Designing a nanobody against an ACT domain-containing protein

The target is an ACT domain-containing protein from Verrucomicrobiota: MKLISIVTESRDGVTAEIAALLGENDINIESLDAEEANGTDVVTLSVDHYNRALQVLRDGGWNAVSEDAMLVRVRDEPGALARVAKRFLDAGVTVHSIRIVQRGGNWGVIAVSADPIEDARALVKDNLLTE

The starting nanobody, numbered sequentially along its chain, is: QVKLQQSGGGLVQPGGSLRLSCAASESIDGISRMGWYRQAPGNQRELVATIKFFGRAKYADSVKGRFTISRDNAKNTVYLQMNNLEPGDTAVYYCNLGEDLGSPADEQYWGQGTQVTVSS

Here is the predicted structure of the unmutated complex.
């Protein structure tokens, strides 16, 4: 079962809006979990039409992240991403992409696509958003 | 360099409550994972509870429903509320702060330990 993660600023009705958008597009939600921390919501869901759901959510303005990417919390300052990228490089992990998906104060959330993914997850385990 | 100061331990009767505190010398806003561990004499250190910045708290089976971990970023402090204490909870308790990913130091930090003794 593949999961979609959505990272967004907290507000009332986030999960209802997501559910309504998916339902309007004939996509069933099989599971949904939502957590809030310091003004940021992380919604994790599974659906019956994974790739369509990603596209529908992104077209609807949601920052939807596929399960193939890791969501990682990092320091938001000059040099921080370079230090994280160097940790992967030094361990022999190939990083395919790093995308900033949310900022909050002096920290941010990045979506990282890397291979081997299990080695990558281990390198940043304490800072994974979901696990 | 972050330093951790623990407090709140002591001697308590079975069924009693204690609240452990772990105060950091610097901001913990960048720390995603925090936890409490304990070690009884002759045993290995075991996980008691963890909490992430995003994510639910997780607990060892032996303390579920009795212990609650929480964090207060404004006070740079992590807490462990321990209710309905049992003699088997007797141990030295240690707090732990995980890595501040992306910082130049990227290291974990451990508190000095505090004794909790549950005895009638």
């Amino acid at each position: 079962m593949k999961l979609i993660s959505i990272v967004t600023e907290s507000r009332d009705g986030v999960t209802a809006e997501i559910a309504a958008l998916l339902g309007e597009n004939d996509i069933n939600i099989e599971s949904l979990d939502a957590e809030e921390a310091n003004g940021t919501d992380v919604v994790t869901l599974s659906v019956d039409h994974y790739n369509r759901a990603l596209q529908v959510l992104r077209d609807g303005g949601w920052n939807a992240v596929s399960e193939d990417a890791m969501l990682v919390r990092v320091r938001d300052e000059p040099g921080a991403l370079a230090r994280v990228a160097k940790r992967f490089l030094d361990a022999g992990v190939t990083v395919h992409s790093i995308r900033i998906v949310q900022r909050g104060g002096n920290w941010g959330v990045i979506a990282v696509s890397a291979d081997p993914i299990e080695d990558a997850r281990a390198l940043v385990k304490d800072n994974l958003l979901t696990e | 360099q972050v330093k951790l100061q623990q407090s709140g331990g002591g001697l308590v009767q079975p069924g009693g409550s204690l609240r452990l505190s772990c105060a950091a010398s610097e901001s913990i806003d960048g720390i995603s994972r925090m936890g409490w561990y304990r070690q009884a004499p002759g045993n290995q250190r075991e996980l008691v509870a963890t909490i992430k910045f995003f994510g639910r708290a997780k607990y060892a089976d032996s303390v579920k429903g009795r212990f609650t971990i929480s964090r207060d970023n404004a006070k740079n402090t992590v807490y462990l509320q321990m209710n309905n204490l049992e003699p088997g909870d007797t141990a030295v308790y240690y707090c732990n702060l995980g890595e501040d990913l992306g910082s130049p130091a990227d290291e974990q930090y451990w508190g000095q330990g505090t004794q909790v003794t549950v005895s009638s």

All structures and binding effects here are computational predictions, not experimental measurements.

Binder R33, in CDR1, forms a salt bridge with target D126. Does changing R to K at position 33 make the association less stable? No, predicted stability is about the same, and the change is not kept. Lysine preserves the bridge, so either positive side chain seems to serve.

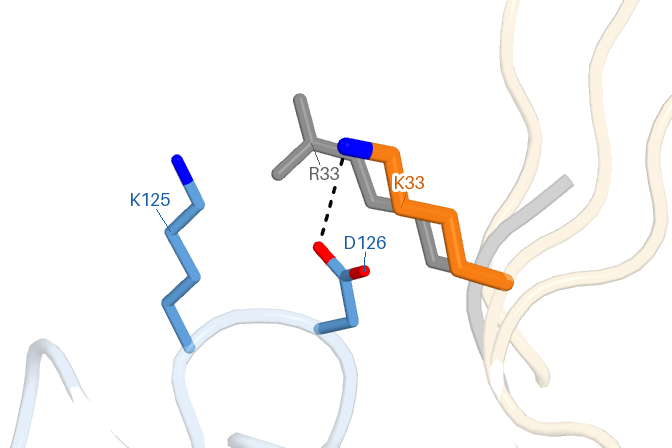
R to K at position 33 near target K125 and D126, with the old side chain gray, the new one orange and target residues blue. These views use one predicted model apiece and draw its polar contacts as dashes; the text goes by what most predictions agree on, which may be fewer bonds.

Binder G30 and I31 only graze target R73. Which way does affinity move with G to Y at position 30 and I to V at position 31? Predicted affinity drops sharply. No reliable bound structure emerges. Tyrosine may crowd the loop, but the two changes cannot be separated.

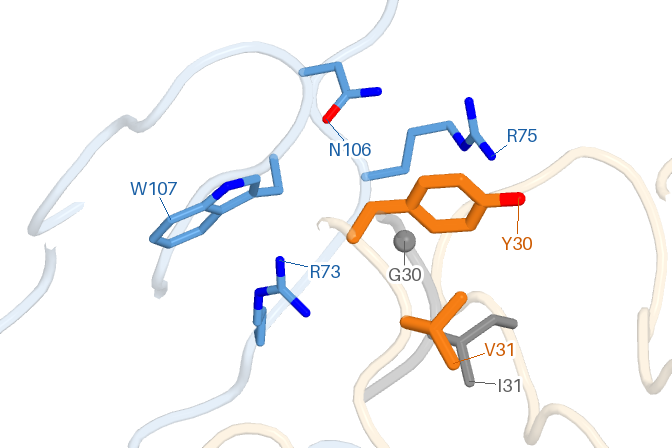
G to Y at position 30 and I to V at position 31, near target R73 and W107.

Binder S32 hydrogen-bonds to target R73 and N127, while K52, in CDR2, bonds to the backbone of target K125 and L128. Is binding preserved, improved or reduced by S to D at position 32 and K to I at position 52? Predicted binding is greatly reduced. The binder's placement becomes uncertain. Aspartate might be repelled by target D126, though neither change is tested alone.

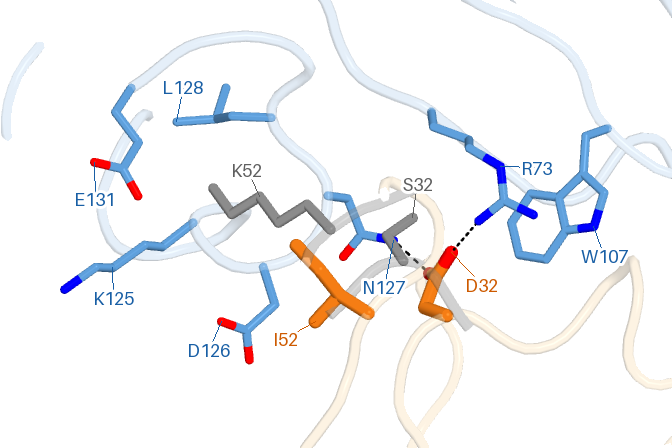
S to D at position 32 and K to I at position 52, near target R73, D126 and N127.

Binder F54 rests against target A37, T40, V42, R73, W107, V109 and L129, close to the backbone bonds made by binder K52. Do K to T at position 52 and F to D at position 54 improve or worsen binding? They worsen predicted binding greatly. No dependable model results. Burying a charge in this largely nonpolar patch is a plausible cause, although threonine may contribute.

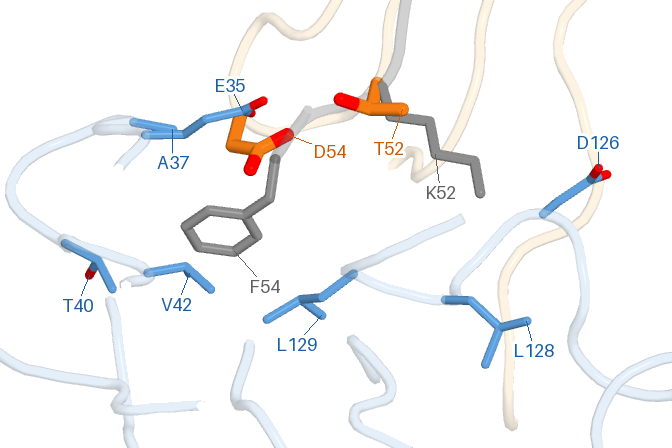
K to T at position 52 and F to D at position 54, overlaid on the earlier pose near target V42 and L129.

Like K52, binder K58 bonds to the target backbone, in its case at E131. Do K to I at position 52 and K to D at position 58 weaken or strengthen binding? Predicted binding weakens severely. The arrangement is unresolved, but losing two positive charges and adding a negative one near target D126 and E131 could be unfavorable.

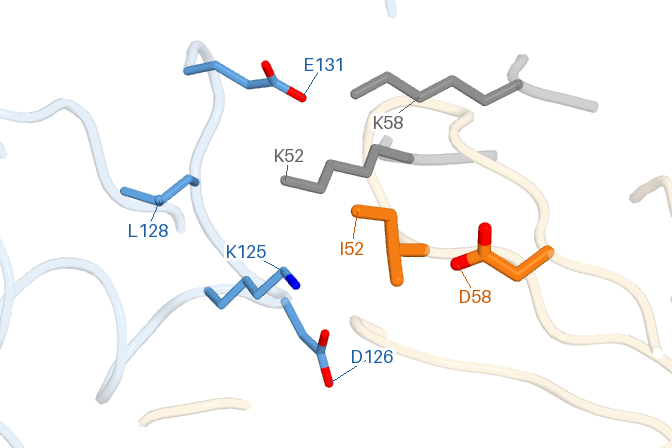
K to I at position 52 and K to D at position 58, near target D126 and E131.

Binder F53 lies against target N38, R73 and W107, while G30 makes little contact. Is the variant with G to L at position 30 and F to P at position 53 predicted to bind more strongly or more weakly? Much more weakly. It has no trustworthy placement. Proline may distort CDR2, or leucine may be too bulky for CDR1.

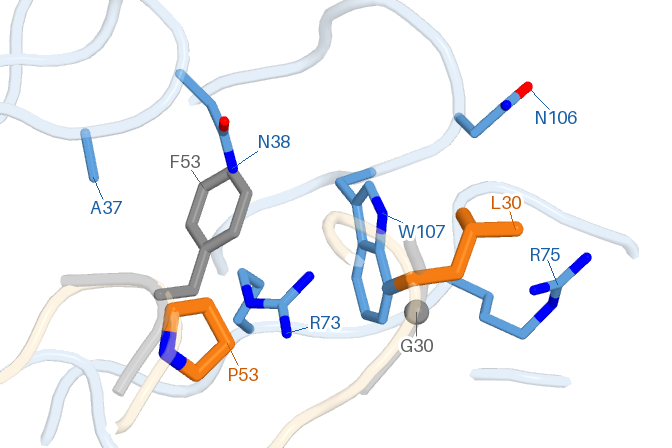
G to L at position 30 and F to P at position 53, near target N38, R73 and W107.

Binder R56 forms salt bridges with target D33 and E35, and Q108, in CDR3, hydrogen-bonds to target D126. Do R to Y at position 56 and Q to H at position 108 make the association less stable? No, computed stability is about the same, and the starting nanobody remains the best design so far. Tyrosine touches and hydrogen-bonds to E35, while histidine finds no steady partner. The lost bonds appear dispensable.

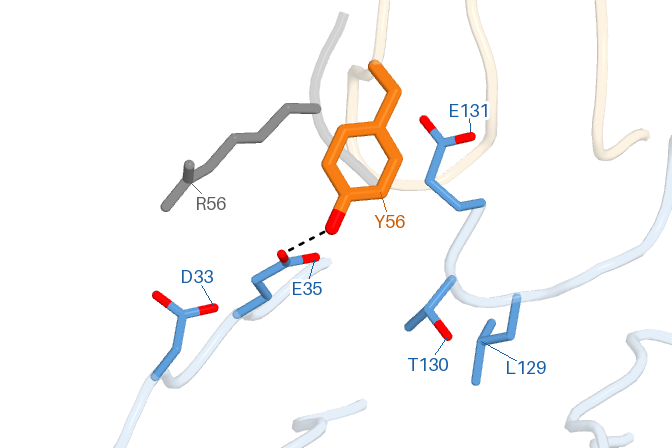
R to Y at position 56, near target D33 and E35.

Binder F54 covers the patch around target V42, and P104 touches target R83. In which direction do F to N at position 54 and P to D at position 104 shift affinity? Downward, with a clear predicted drop. The bound structure is uncertain. Polar asparagine probably suits the patch poorly, but losing proline could also matter.

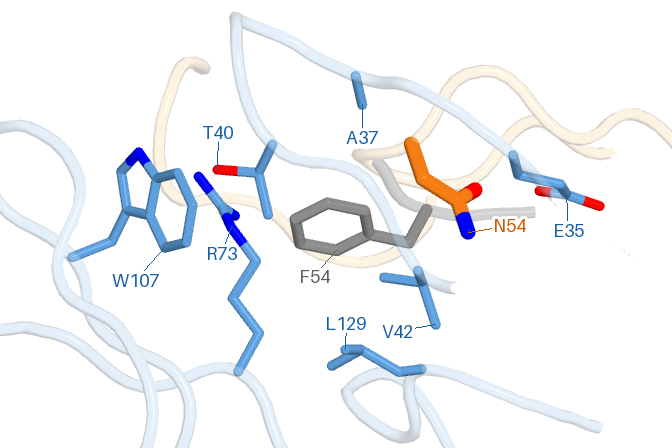
F to N at position 54, overlaid on the earlier pose near target A37, V42 and L129.

The ring of binder F53 sits against target R73, N38 and W107. Is binding preserved, improved or reduced by F to E at position 53? Predicted binding is reduced. Glutamate gains a salt bridge with R73 and a hydrogen bond to N38, but loses W107, and binder D29 and S32 lose their hydrogen bonds to R73. The new charge pair apparently cannot repay those losses.

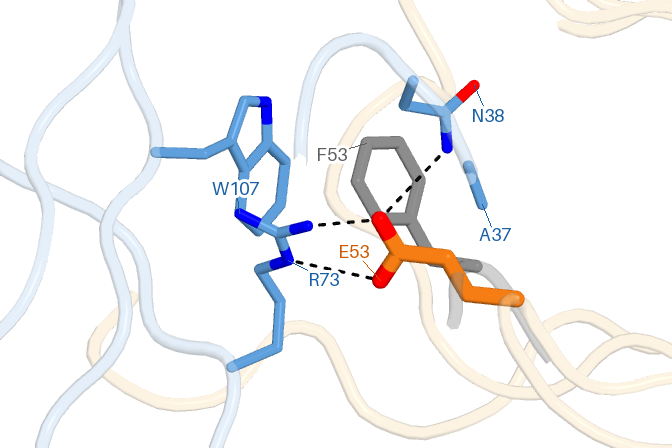
F to E at position 53, near target N38, R73 and W107.

Binder R33 pairs with target D126, and F54 fills the nonpolar patch. Can you tell whether R to M at position 33 and F to G at position 54 improve or worsen binding? They worsen it in the prediction. Methionine touches D126 without a salt bridge, and glycine makes no lasting contact. Either loss could be responsible, and the starting design still stands.

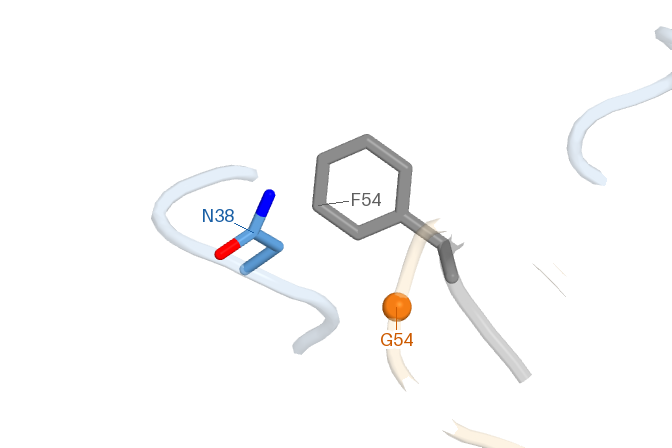
F to G at position 54 near target N38, with the old binder overlaid on the new pose.

Binder F54 spans the patch from target A37 and V42 to W107. Does F to M at position 54 weaken or strengthen binding? It greatly strengthens predicted binding, giving the best design so far. Methionine keeps target A37, T40, V42 and L129, trading R73, W107 and V109 for E35 and E36. Binder K52, F53 and R56 also gain contacts with the target's tail, L129 to E131. A flexible nonpolar chain probably fits here better than a rigid ring.

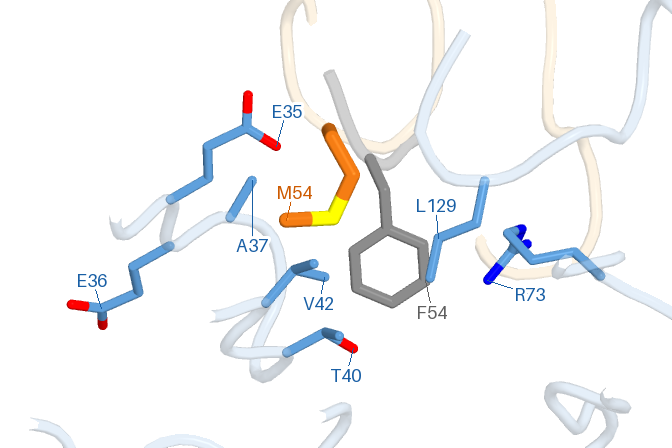
F to M at position 54, near target E35, A37, V42 and L129.

With M54 in place, binder G30 brushes target R73 and N106, and S32 bonds to target R73 and N127. Are G to S at position 30 and S to N at position 32 predicted to strengthen or weaken binding? To strengthen it, so both are carried forward. Serine hydrogen-bonds to target R75. Asparagine retains the R73 bond and reaches the backbone of target D126 and L128. Small polar side chains seem to suit this spot, though their individual shares are unknown.

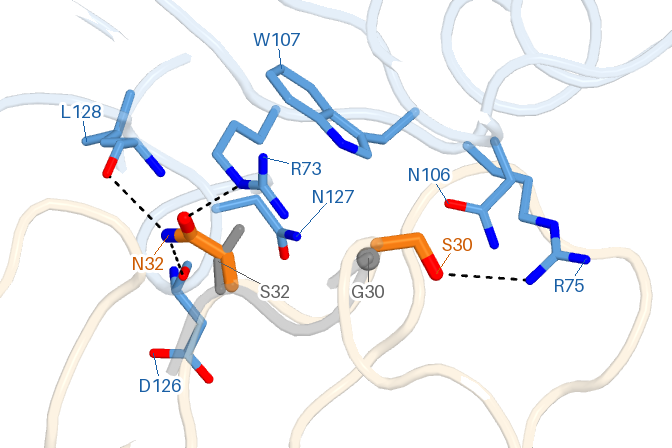
G to S at position 30 and S to N at position 32, near target R73, R75, D126 and L128.

Binder G98, in CDR3, has no persistent target contact. Does G to P at position 98 make the association less stable? Yes, predicted stability falls, and the change is dropped. Proline touches target D126, but binder N32 and E99 lose hydrogen bonds to target R73 and N127, respectively. A stiffer backbone may displace neighboring residues.

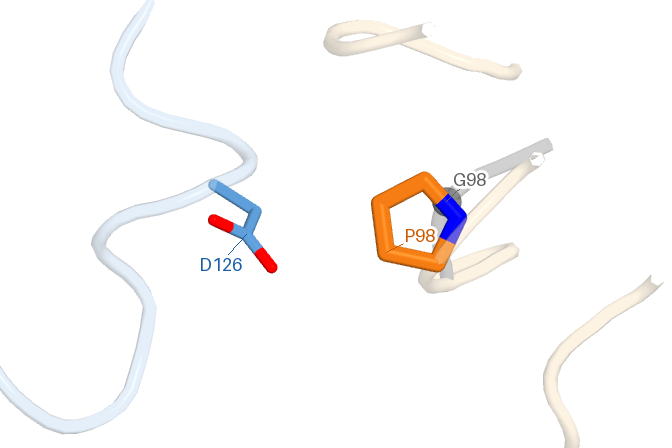
G to P at position 98, near target D126.

Binder L101 nestles against target V74, V84, V124 and N127, while P104 meets target R83. Which way do L to I at position 101 and P to F at position 104 shift affinity? Predicted affinity drops, so neither is kept. Isoleucine gains target R87 but loses V74 and V84. Phenylalanine leaves R83, bonding to target E77 through its backbone. Poorer nonpolar packing may explain the result, although either change could be the cause.

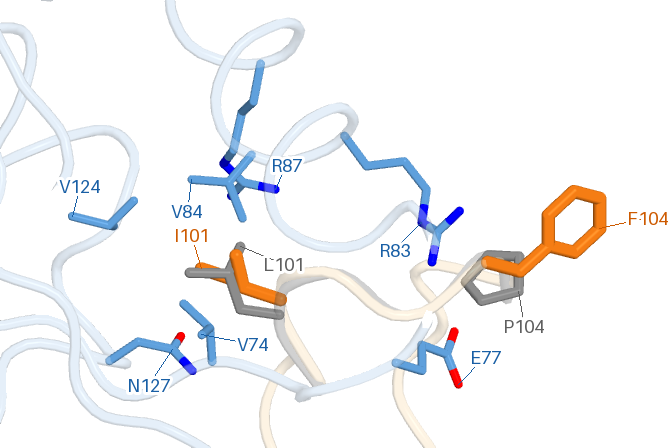
L to I at position 101 and P to F at position 104, near target V74, R83 and V84.

Binder K52 now bonds to the backbone of target K125 and E131, and D100 forms a salt bridge with target R75. Is binding preserved, improved or reduced by K to I at position 52 and D to G at position 100? Predicted binding improves, and both are kept. Isoleucine lies against target T130 and E131, binder R33 gains a bond to the E131 backbone, and glycine scarcely reaches R75. The contacts do not clearly explain the gain. I52 also appeared in two much poorer variants, so its effect may depend on the accompanying changes.

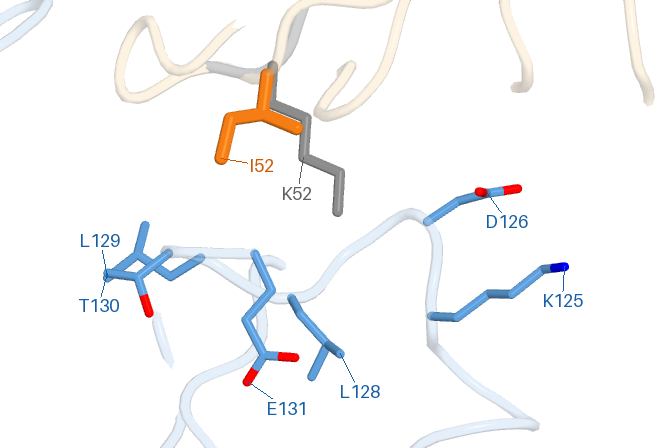
K to I at position 52, near target K125, T130 and E131.

This is the best design overall, with a confidently modelled interface and far better predicted binding than the start. It carries S30, N32, I52, M54 and G100: QVKLQQSGGGLVQPGGSLRLSCAASESIDSINRMGWYRQAPGNQRELVATIIFMGRAKYADSVKGRFTISRDNAKNTVYLQMNNLEPGDTAVYYCNLGEGLGSPADEQYWGQGTQVTVSS

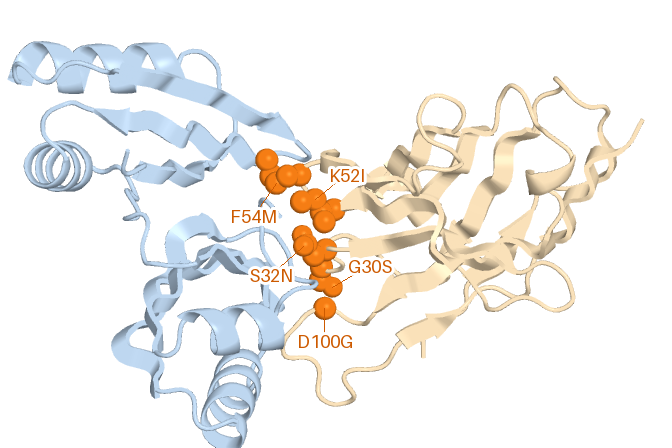
The final complex, with the target pale blue, the binder pale orange and the changed side chains as orange spheres.

The predictions favor a flexible nonpolar side chain at binder position 54, against target A37, V42 and L129. Methionine there is the only single change shown to help. They also favor keeping aromatic F53 against target R73 and W107, and L101 against target V84 and V124. Around these, the best model places small polar residues at binder positions 30 and 32 for hydrogen bonding, isoleucine at 52 against the target's tail, and a positive charge at 33 beside target D126. Binder R56 and D106 pair with target E35 and R87, although the R56 charge seems optional.

The predictions argue against glutamate at binder position 53 and proline at 98. Less certainly, because they come from paired changes, they discourage bulk at 30, aspartate at 32 or 58, proline at 53, replacing P104, and aspartate, asparagine or glycine at 54. On this target, a good fit appears to matter more than an extra salt bridge.